# Substitutions in a nanobody against Pontimonas thioredoxin

Target, thioredoxin from Pontimonas: MPVTITLIGKPGCHLCDDARAVIAEVADDALDVEFDEVSLDDNPLWSELYGELIPVVLVNGKELAHWRVDKKELSHAVNTALAEAS

Starting nanobody, numbered sequentially along the chain: QVQLVESGGGPVEAGGSLRLSCAASGRGAGTYNRAWFRQAPGKEREFLSVLLWKYDISSIADSVKGRFTMSRDPAKITVYLQMNGLKPEDTAVYYCAADPRTINLPPEEPESYDDWGQGTQVTVSS

Folding the sequences together gives this model.
């Protein structure tokens, strides 16, 4: 069962671009990993809730980090989740 | 599962105020997001507010914005709904809900929430 990394962000967000790059590196290093992106532009309620927190990075729906995500921390969370799925 | 207990409901005159409380216990109580909904007789549950527990950030439905506010007390693992300027149309059963997973489901939908309280009745007389 694949592990899902989710990014809550928006277009034009430089920190979100940085997070996407880290996620791409981690996803390239792993097999069963999926990436979902949620844009705050699509829902005003979500913009009110998450607007000061983006980018938010989740692994299997559990928040891992906000604003900046560390590659080692994300890799560890993904590998832990993959091990639990096996 | 998180166990949720609402309190603070009751009769109130139009124009009055009430503060509802929702105390949480059990696995996840100190981490799960919280929401308030209400349900008048014969109507669907209506979203009122949601609070991101970790960040103490909330959003309020447009229909009650300016009159209702949501807050928390982390020491008591409790959220509150402060209701001011109450009107007869606010008469309903008020429910507290909890959700460990908010990302792929809208927080304003009842289906997003796994755990619910029993509800507390608010009755606003004119």
């Amino acid at each position: 069962m694949p592990v899902t990394i989710t990014l809550i962000g928006k277009p034009g967000c430089h920190l979100c671009d940085d997070a996407r790059a880290v996620i791409a590196e981690v996803a390239d290093d792993a097999l069963d990993v999926e990436f979902d992106e949620v844009s705050l532009d699509d829902n005003p309620l979500w913009s009110e809730l998450y607007g000061e927190l983006i980018p938010v990075v989740l692994v299997n729906g559990k928040e891992l980090a906000h604003w900046r995500v560390d590659k080692k921390e994300l890799s560890h969370a993904v590998n832990t989740a993959l091990a639990e799925a096996s | 599962q998180v166990q949720l207990v609402e309190s603070g409901g009751g009769p109130v005159e139009a124009g009055g105020s009430l503060r509802l409380s929702c105390a949480a216990s059990g696995r996840g109580a100190g981490t799960y997001n919280r929401a308030w909904f209400r349900q008048a007789p014969g109507k669907e549950r209506e979203f009122l507010s949601v609070l991101l527990w970790k960040y103490d950030i909330s959003s309020i439905a447009d229909s009650v914005k300016g009159r209702f506010t949501m807050s928390r007390d982390p020491a008591k693992i409790t959220v509150y709904l402060q209701m001011n300027g109450l009107k007869p149309e606010d008469t309903a059963v008020y429910y507290c809900a909890a959700d460990p997973r908010t990302i792929n489901l809208p927080p304003e939908e009842p289906e997003s929430y796994d755990d619910w309280g029993q509800g507390t009745q608010v009755t606003v007389s004119s």

All structures and effects on binding described here are computed rather than measured.

## Proline 107 to phenylalanine

Changing proline 107 to phenylalanine in the binder's CDR3 gives a predicted gain. The proline rests on the target's helical residues Leu45, Trp46 and Leu49. Phenylalanine keeps all three and reaches Tyr50, probably covering more of this hydrophobic surface. This variant becomes the current lead.

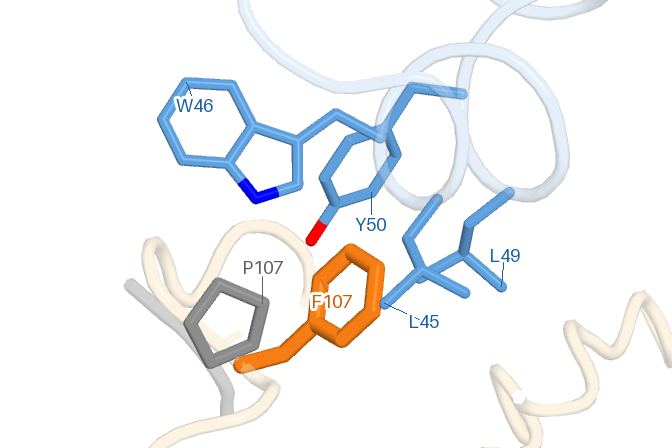
Proline 107 (gray) to phenylalanine (orange), with target Leu45, Trp46, Leu49 and Tyr50 (blue). The close-ups each come from a single predicted structure, whose polar contacts are dashed; the text counts only contacts that most of the models share.

## Arginine 34 to methionine and glutamate 108 to tryptophan

Together, these substitutions are expected to reduce affinity sharply. In the lead, CDR1's Arg34 has no consistent target contact, while CDR3's Glu108 hydrogen-bonds to target Asn43 and Trp46. The variant cannot be placed reliably, so neither substitution can be singled out, and both are dropped.

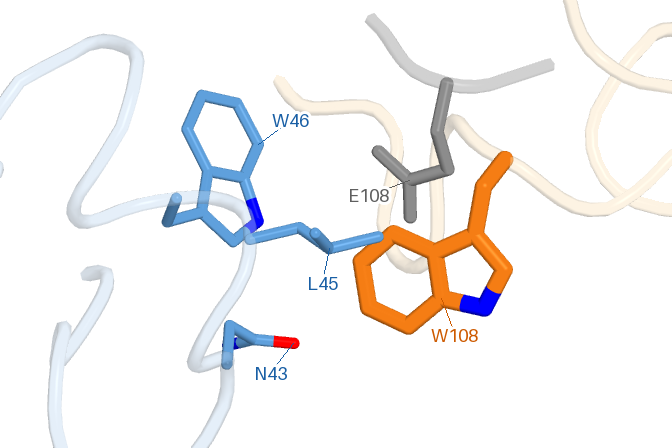
Glutamate 108 to tryptophan, with target Asn43, Leu45 and Trp46.

## Tyrosine 55 to asparagine

This CDR2 substitution is predicted to be deleterious. The tyrosine lies against target Leu53 and His66 and hydrogen-bonds to the histidine. The smaller asparagine may leave that surface uncovered in this background, although its binding geometry is uncertain. The lead stands.

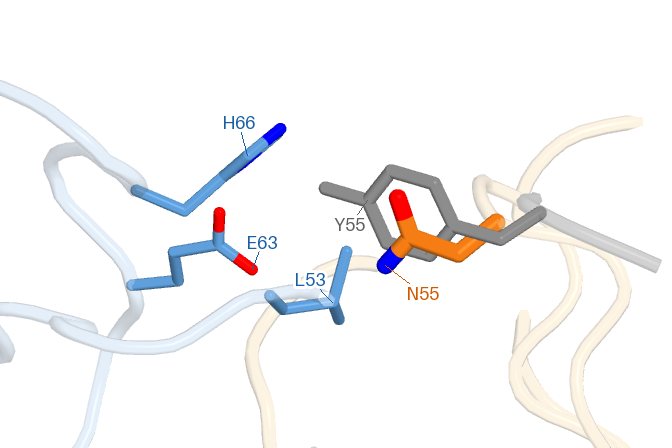
Tyrosine 55 to asparagine, with target Leu53, Glu63 and His66.

## Leucine 52 to isoleucine and phenylalanine 107 to methionine

A large predicted loss follows, and the pair is set aside. Leu52 in CDR2 contacts target Leu49 and Tyr50, which the binder's Phe107 also covers. Flexible methionine may fill this site less well than a ring, but the modelled complex is unreliable and the two effects cannot be separated.

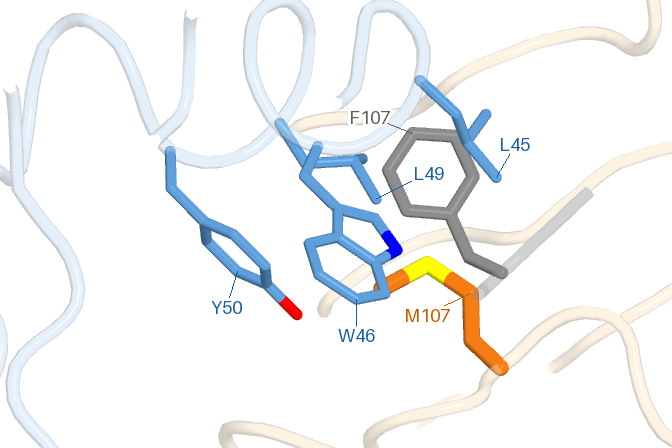
Phenylalanine 107 to methionine, with target Leu45, Trp46, Leu49 and Tyr50.

## Leucine 52 to isoleucine and serine 59 to leucine

This CDR2 pair is expected to enhance affinity. Isoleucine keeps the contacts with target Leu49 and Tyr50. Ser59 hydrogen-bonds to target Glu48 and the Leu45 backbone, whereas leucine gives up those bonds and nestles against Leu45, Glu48 and Leu49.

Nonpolar contact may suit this helix better, though neither substitution is tested alone. Both carry forward, and the result points to methionine as the likelier problem in the previous variant.

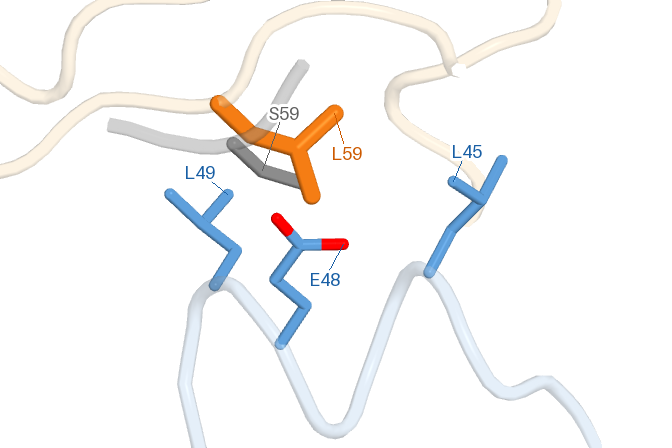
Serine 59 to leucine, with target Leu45, Glu48 and Leu49.

## Tyrosine 55 to lysine and threonine 102 to lysine

The two lysines are predicted to be strongly deleterious. They remove the binder's Tyr55, which hydrogen-bonds to target Glu63 and His66, and CDR3's Thr102, whose backbone bonds to target Tyr50. Positive charge might seem to suit Glu63, but no dependable arrangement emerges and the cause stays unclear. Neither is kept.

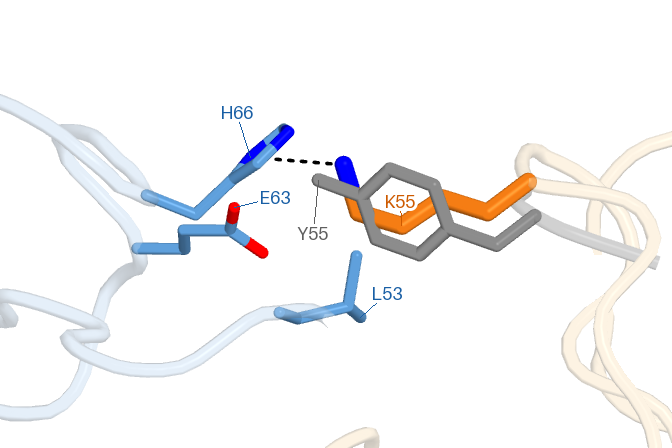
Tyrosine 55 to lysine, with target Leu53, Glu63 and His66.

## Proline 106 to tyrosine and glutamate 108 to tryptophan

These CDR3 substitutions yield a predicted gain and join the lead. Pro106 touches target Trp46, but tyrosine makes no lasting contact. Trp108 trades the glutamate's hydrogen bonds to target Asn43 and Trp46 for packing against Leu45 and Trp46. The binder's Leu105 also gains contact with target Val38 and a backbone hydrogen bond to Trp46.

The benefit may come from the new ring, a shifted loop, or both. Trp108 is evidently tolerated here, unlike in its earlier pairing with Met34.

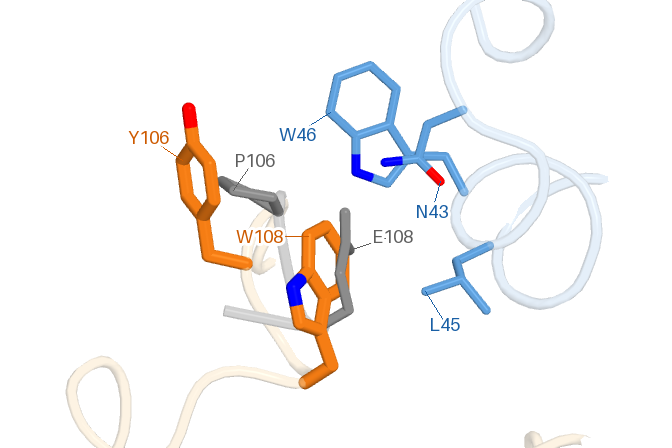
Proline 106 to tyrosine and glutamate 108 to tryptophan, with target Asn43, Leu45 and Trp46.

## Serine 58 to valine and leucine 105 to isoleucine

Predicted affinity falls steeply, so the lead is unchanged. Position 58 in CDR2 only grazes target Leu49 with either side chain. In CDR3, Ile105 retains its interactions with target Trp46 but loses Val38, and the binder's Ile103 loses target Leu58. Branching close to the backbone may fit poorly at either substituted position.

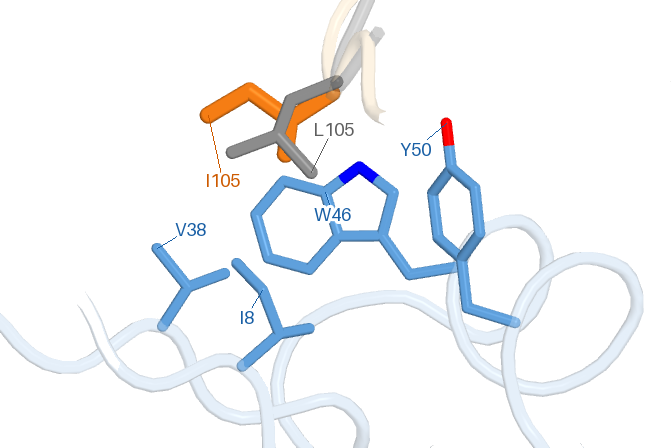
Leucine 105 to isoleucine, with target Ile8, Val38, Trp46 and Tyr50.

## Serine 58 to isoleucine and phenylalanine 107 to asparagine

This combination brings a large predicted loss and is discarded. Ile58 lacks even the serine's marginal contact with target Leu49. Asn107 hydrogen-bonds to target Tyr50 but gives up the ring's packing on Leu45, Leu49 and Tyr50. That is plausibly a poor trade, though Ile58 may also contribute.

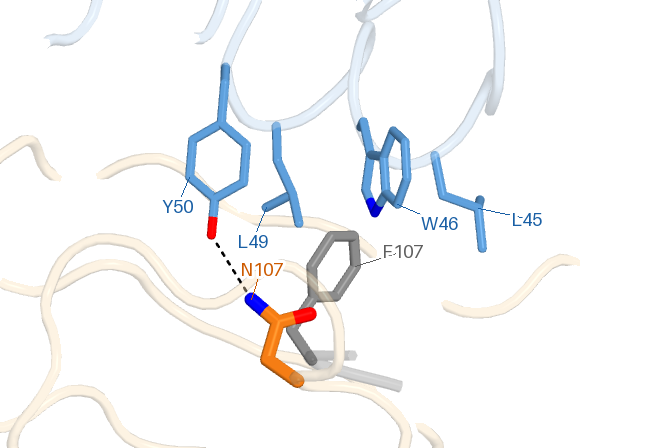
Phenylalanine 107 to asparagine, with target Leu45, Trp46, Leu49 and Tyr50.

## Phenylalanine 107 to aspartate

Aspartate is expected to reduce affinity greatly, and phenylalanine stays. The variant's position on the target is uncertain. Replacing the ring that covers target Leu45, Leu49 and Tyr50 with a small charged group probably sacrifices hydrophobic contact, and burying that charge would be costly.

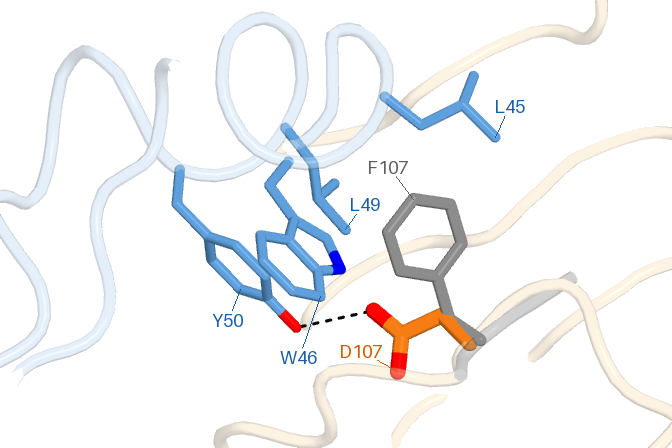
Phenylalanine 107 to aspartate, with target Leu45, Trp46, Leu49 and Tyr50.

## Phenylalanine 107 to tyrosine

Tyrosine gives a predicted loss and is not retained. It preserves the packing on target Leu45, Leu49 and Tyr50 and adds a hydrogen bond to the Leu45 backbone, so the contacts alone do not explain the result. Stripping water from the hydroxyl may cost more than the bond returns.

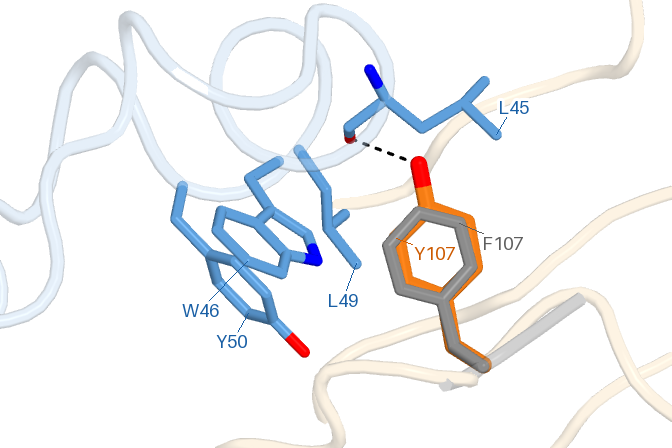
Phenylalanine 107 to tyrosine, with target Leu45, Trp46, Leu49 and Tyr50.

## Isoleucine 52 to leucine and leucine 59 to serine

Restoring these two starting residues is predicted to be deleterious. Position 52 contacts the same target residues either way. Ser59 regains its hydrogen bond to target Glu48 but offers less nonpolar surface, and the binder's Lys54 loses its salt bridge to target Glu63. Ile52 and Leu59 remain, supported again as a pair.

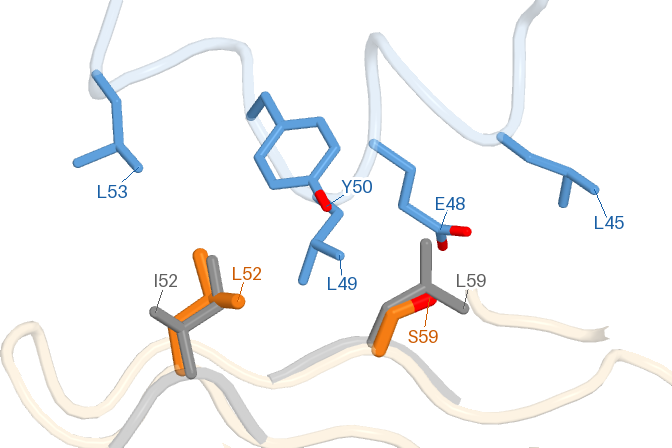
Isoleucine 52 to leucine and leucine 59 to serine, with target Leu45, Glu48, Leu49, Tyr50 and Leu53.

## Tyrosine 55 to asparagine

On the current lead, this substitution is expected to enhance affinity, and it is adopted. The tyrosine's contacts with target Leu53, Glu63 and His66 give way to a hydrogen bond with Glu52, in a target loop. The binder's Lys54 leaves Glu63 and settles against target Trp67, while its Thr102 picks up target Leu53.

The same substitution gave a predicted loss earlier. The intervening changes at binder positions 52, 59, 106 and 108 may let it settle into an arrangement that was previously unfavorable.

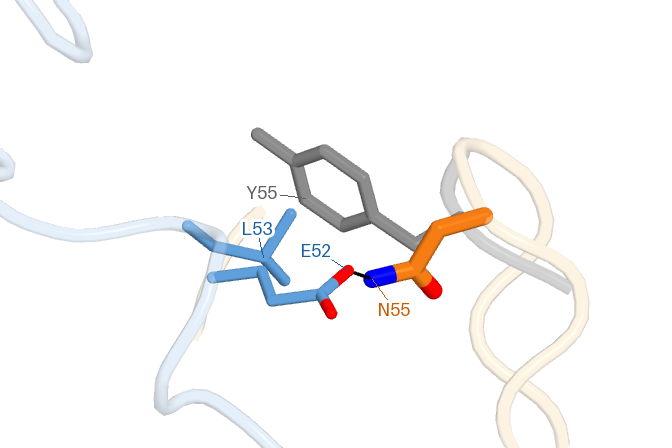
Tyrosine 55 to asparagine, with the old binder overlaid on the new pose and target Glu52 and Leu53.

## Serine 58 to aspartate

The result is a large predicted loss, so serine is kept. Both side chains merely brush target Leu49, but neighboring binder residues lose contacts: Lys54 with target Trp67, Asn55 with Glu52, and Ile57 with Leu49. New contacts elsewhere apparently do not compensate. Ser58 may matter by maintaining the shape of CDR2.

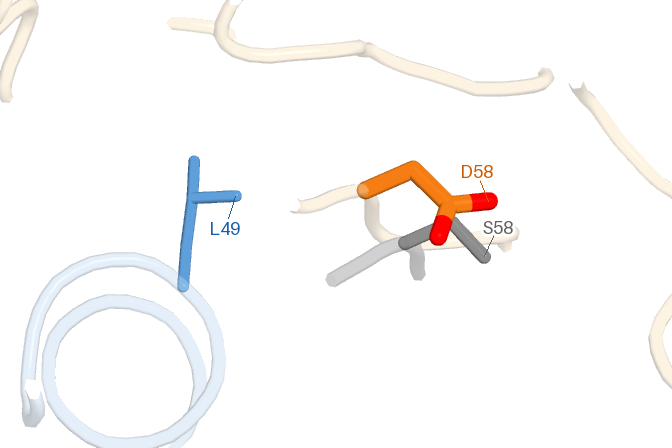
Serine 58 to aspartate, with target Leu49.

## Leucine 105 to valine

Valine is predicted to be strongly deleterious and is dropped. It keeps the packing and backbone hydrogen bond with target Trp46, yet the binder's Asn55 loses its bond to target Glu52. The local contacts explain little. As with isoleucine, branching near the backbone may disturb how CDR3 sits.

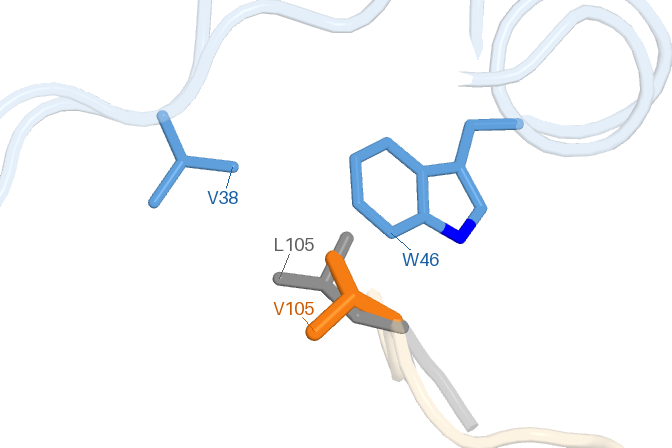
Leucine 105 to valine, with target Val38 and Trp46.

## Leucine 59 to tyrosine and isoleucine 103 to methionine

This pair is expected to reduce affinity and is not carried forward. In CDR2, Tyr59 adds target Leu49 to the leucine's Leu45 contact. In CDR3, Met103 keeps target Ile8, Tyr50 and Val56 and adds Leu53 and Ile54. However, the bond between binder Asn55 and target Glu52 disappears, suggesting that one or both new side chains shift the fit.

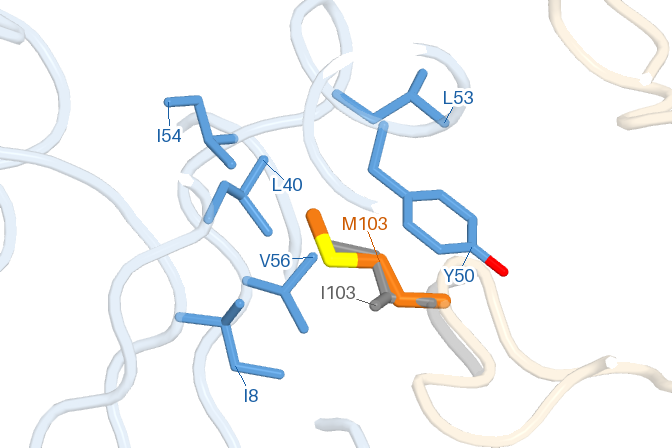
Isoleucine 103 to methionine, with target Ile8, Leu40, Tyr50, Leu53, Ile54 and Val56.

## The resulting design

The best design carries Ile52, Asn55, Leu59, Tyr106, Phe107 and Trp108. It shows a large predicted gain over the start, with a confidently modelled interface.

Its sequence: QVQLVESGGGPVEAGGSLRLSCAASGRGAGTYNRAWFRQAPGKEREFLSVLIWKNDISLIADSVKGRFTMSRDPAKITVYLQMNGLKPEDTAVYYCAADPRTINLYFWEPESYDDWGQGTQVTVSS

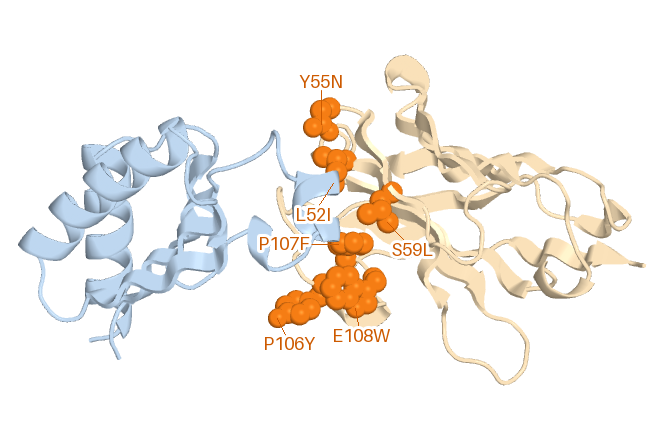
The final complex, with the target pale blue, the binder pale orange and the substituted side chains as orange spheres.

## What this target wants from a binder

The predictions favor hydrophobic coverage of the target's helical Leu45, Trp46, Leu49 and Tyr50. Phenylalanine suits binder position 107 best among the residues tried, supported by aliphatic side chains at 50, 52, 57 and 59 and by leucine at 105. The binder's Ile103 extends this coverage to target strand residues Ile8 and Val56. Tyr106 and Trp108 are favored as a pair, though neither holds a steady contact in the final model.

Polar interactions complete the modelled interface. The backbones of binder Asn104 and Leu105 bond to target Tyr50 and Trp46, respectively, and binder Thr102 bonds to target Glu63. Asn55 reaches target Glu52, but is favored only with the other substitutions in place.

The predictions argue against polar or charged groups at binder position 107, valine and possibly isoleucine at 105, and replacing Ser58, despite its minimal contact. Additional contacts do not by themselves raise predicted affinity, so each substitution needs judging in the design that will carry it.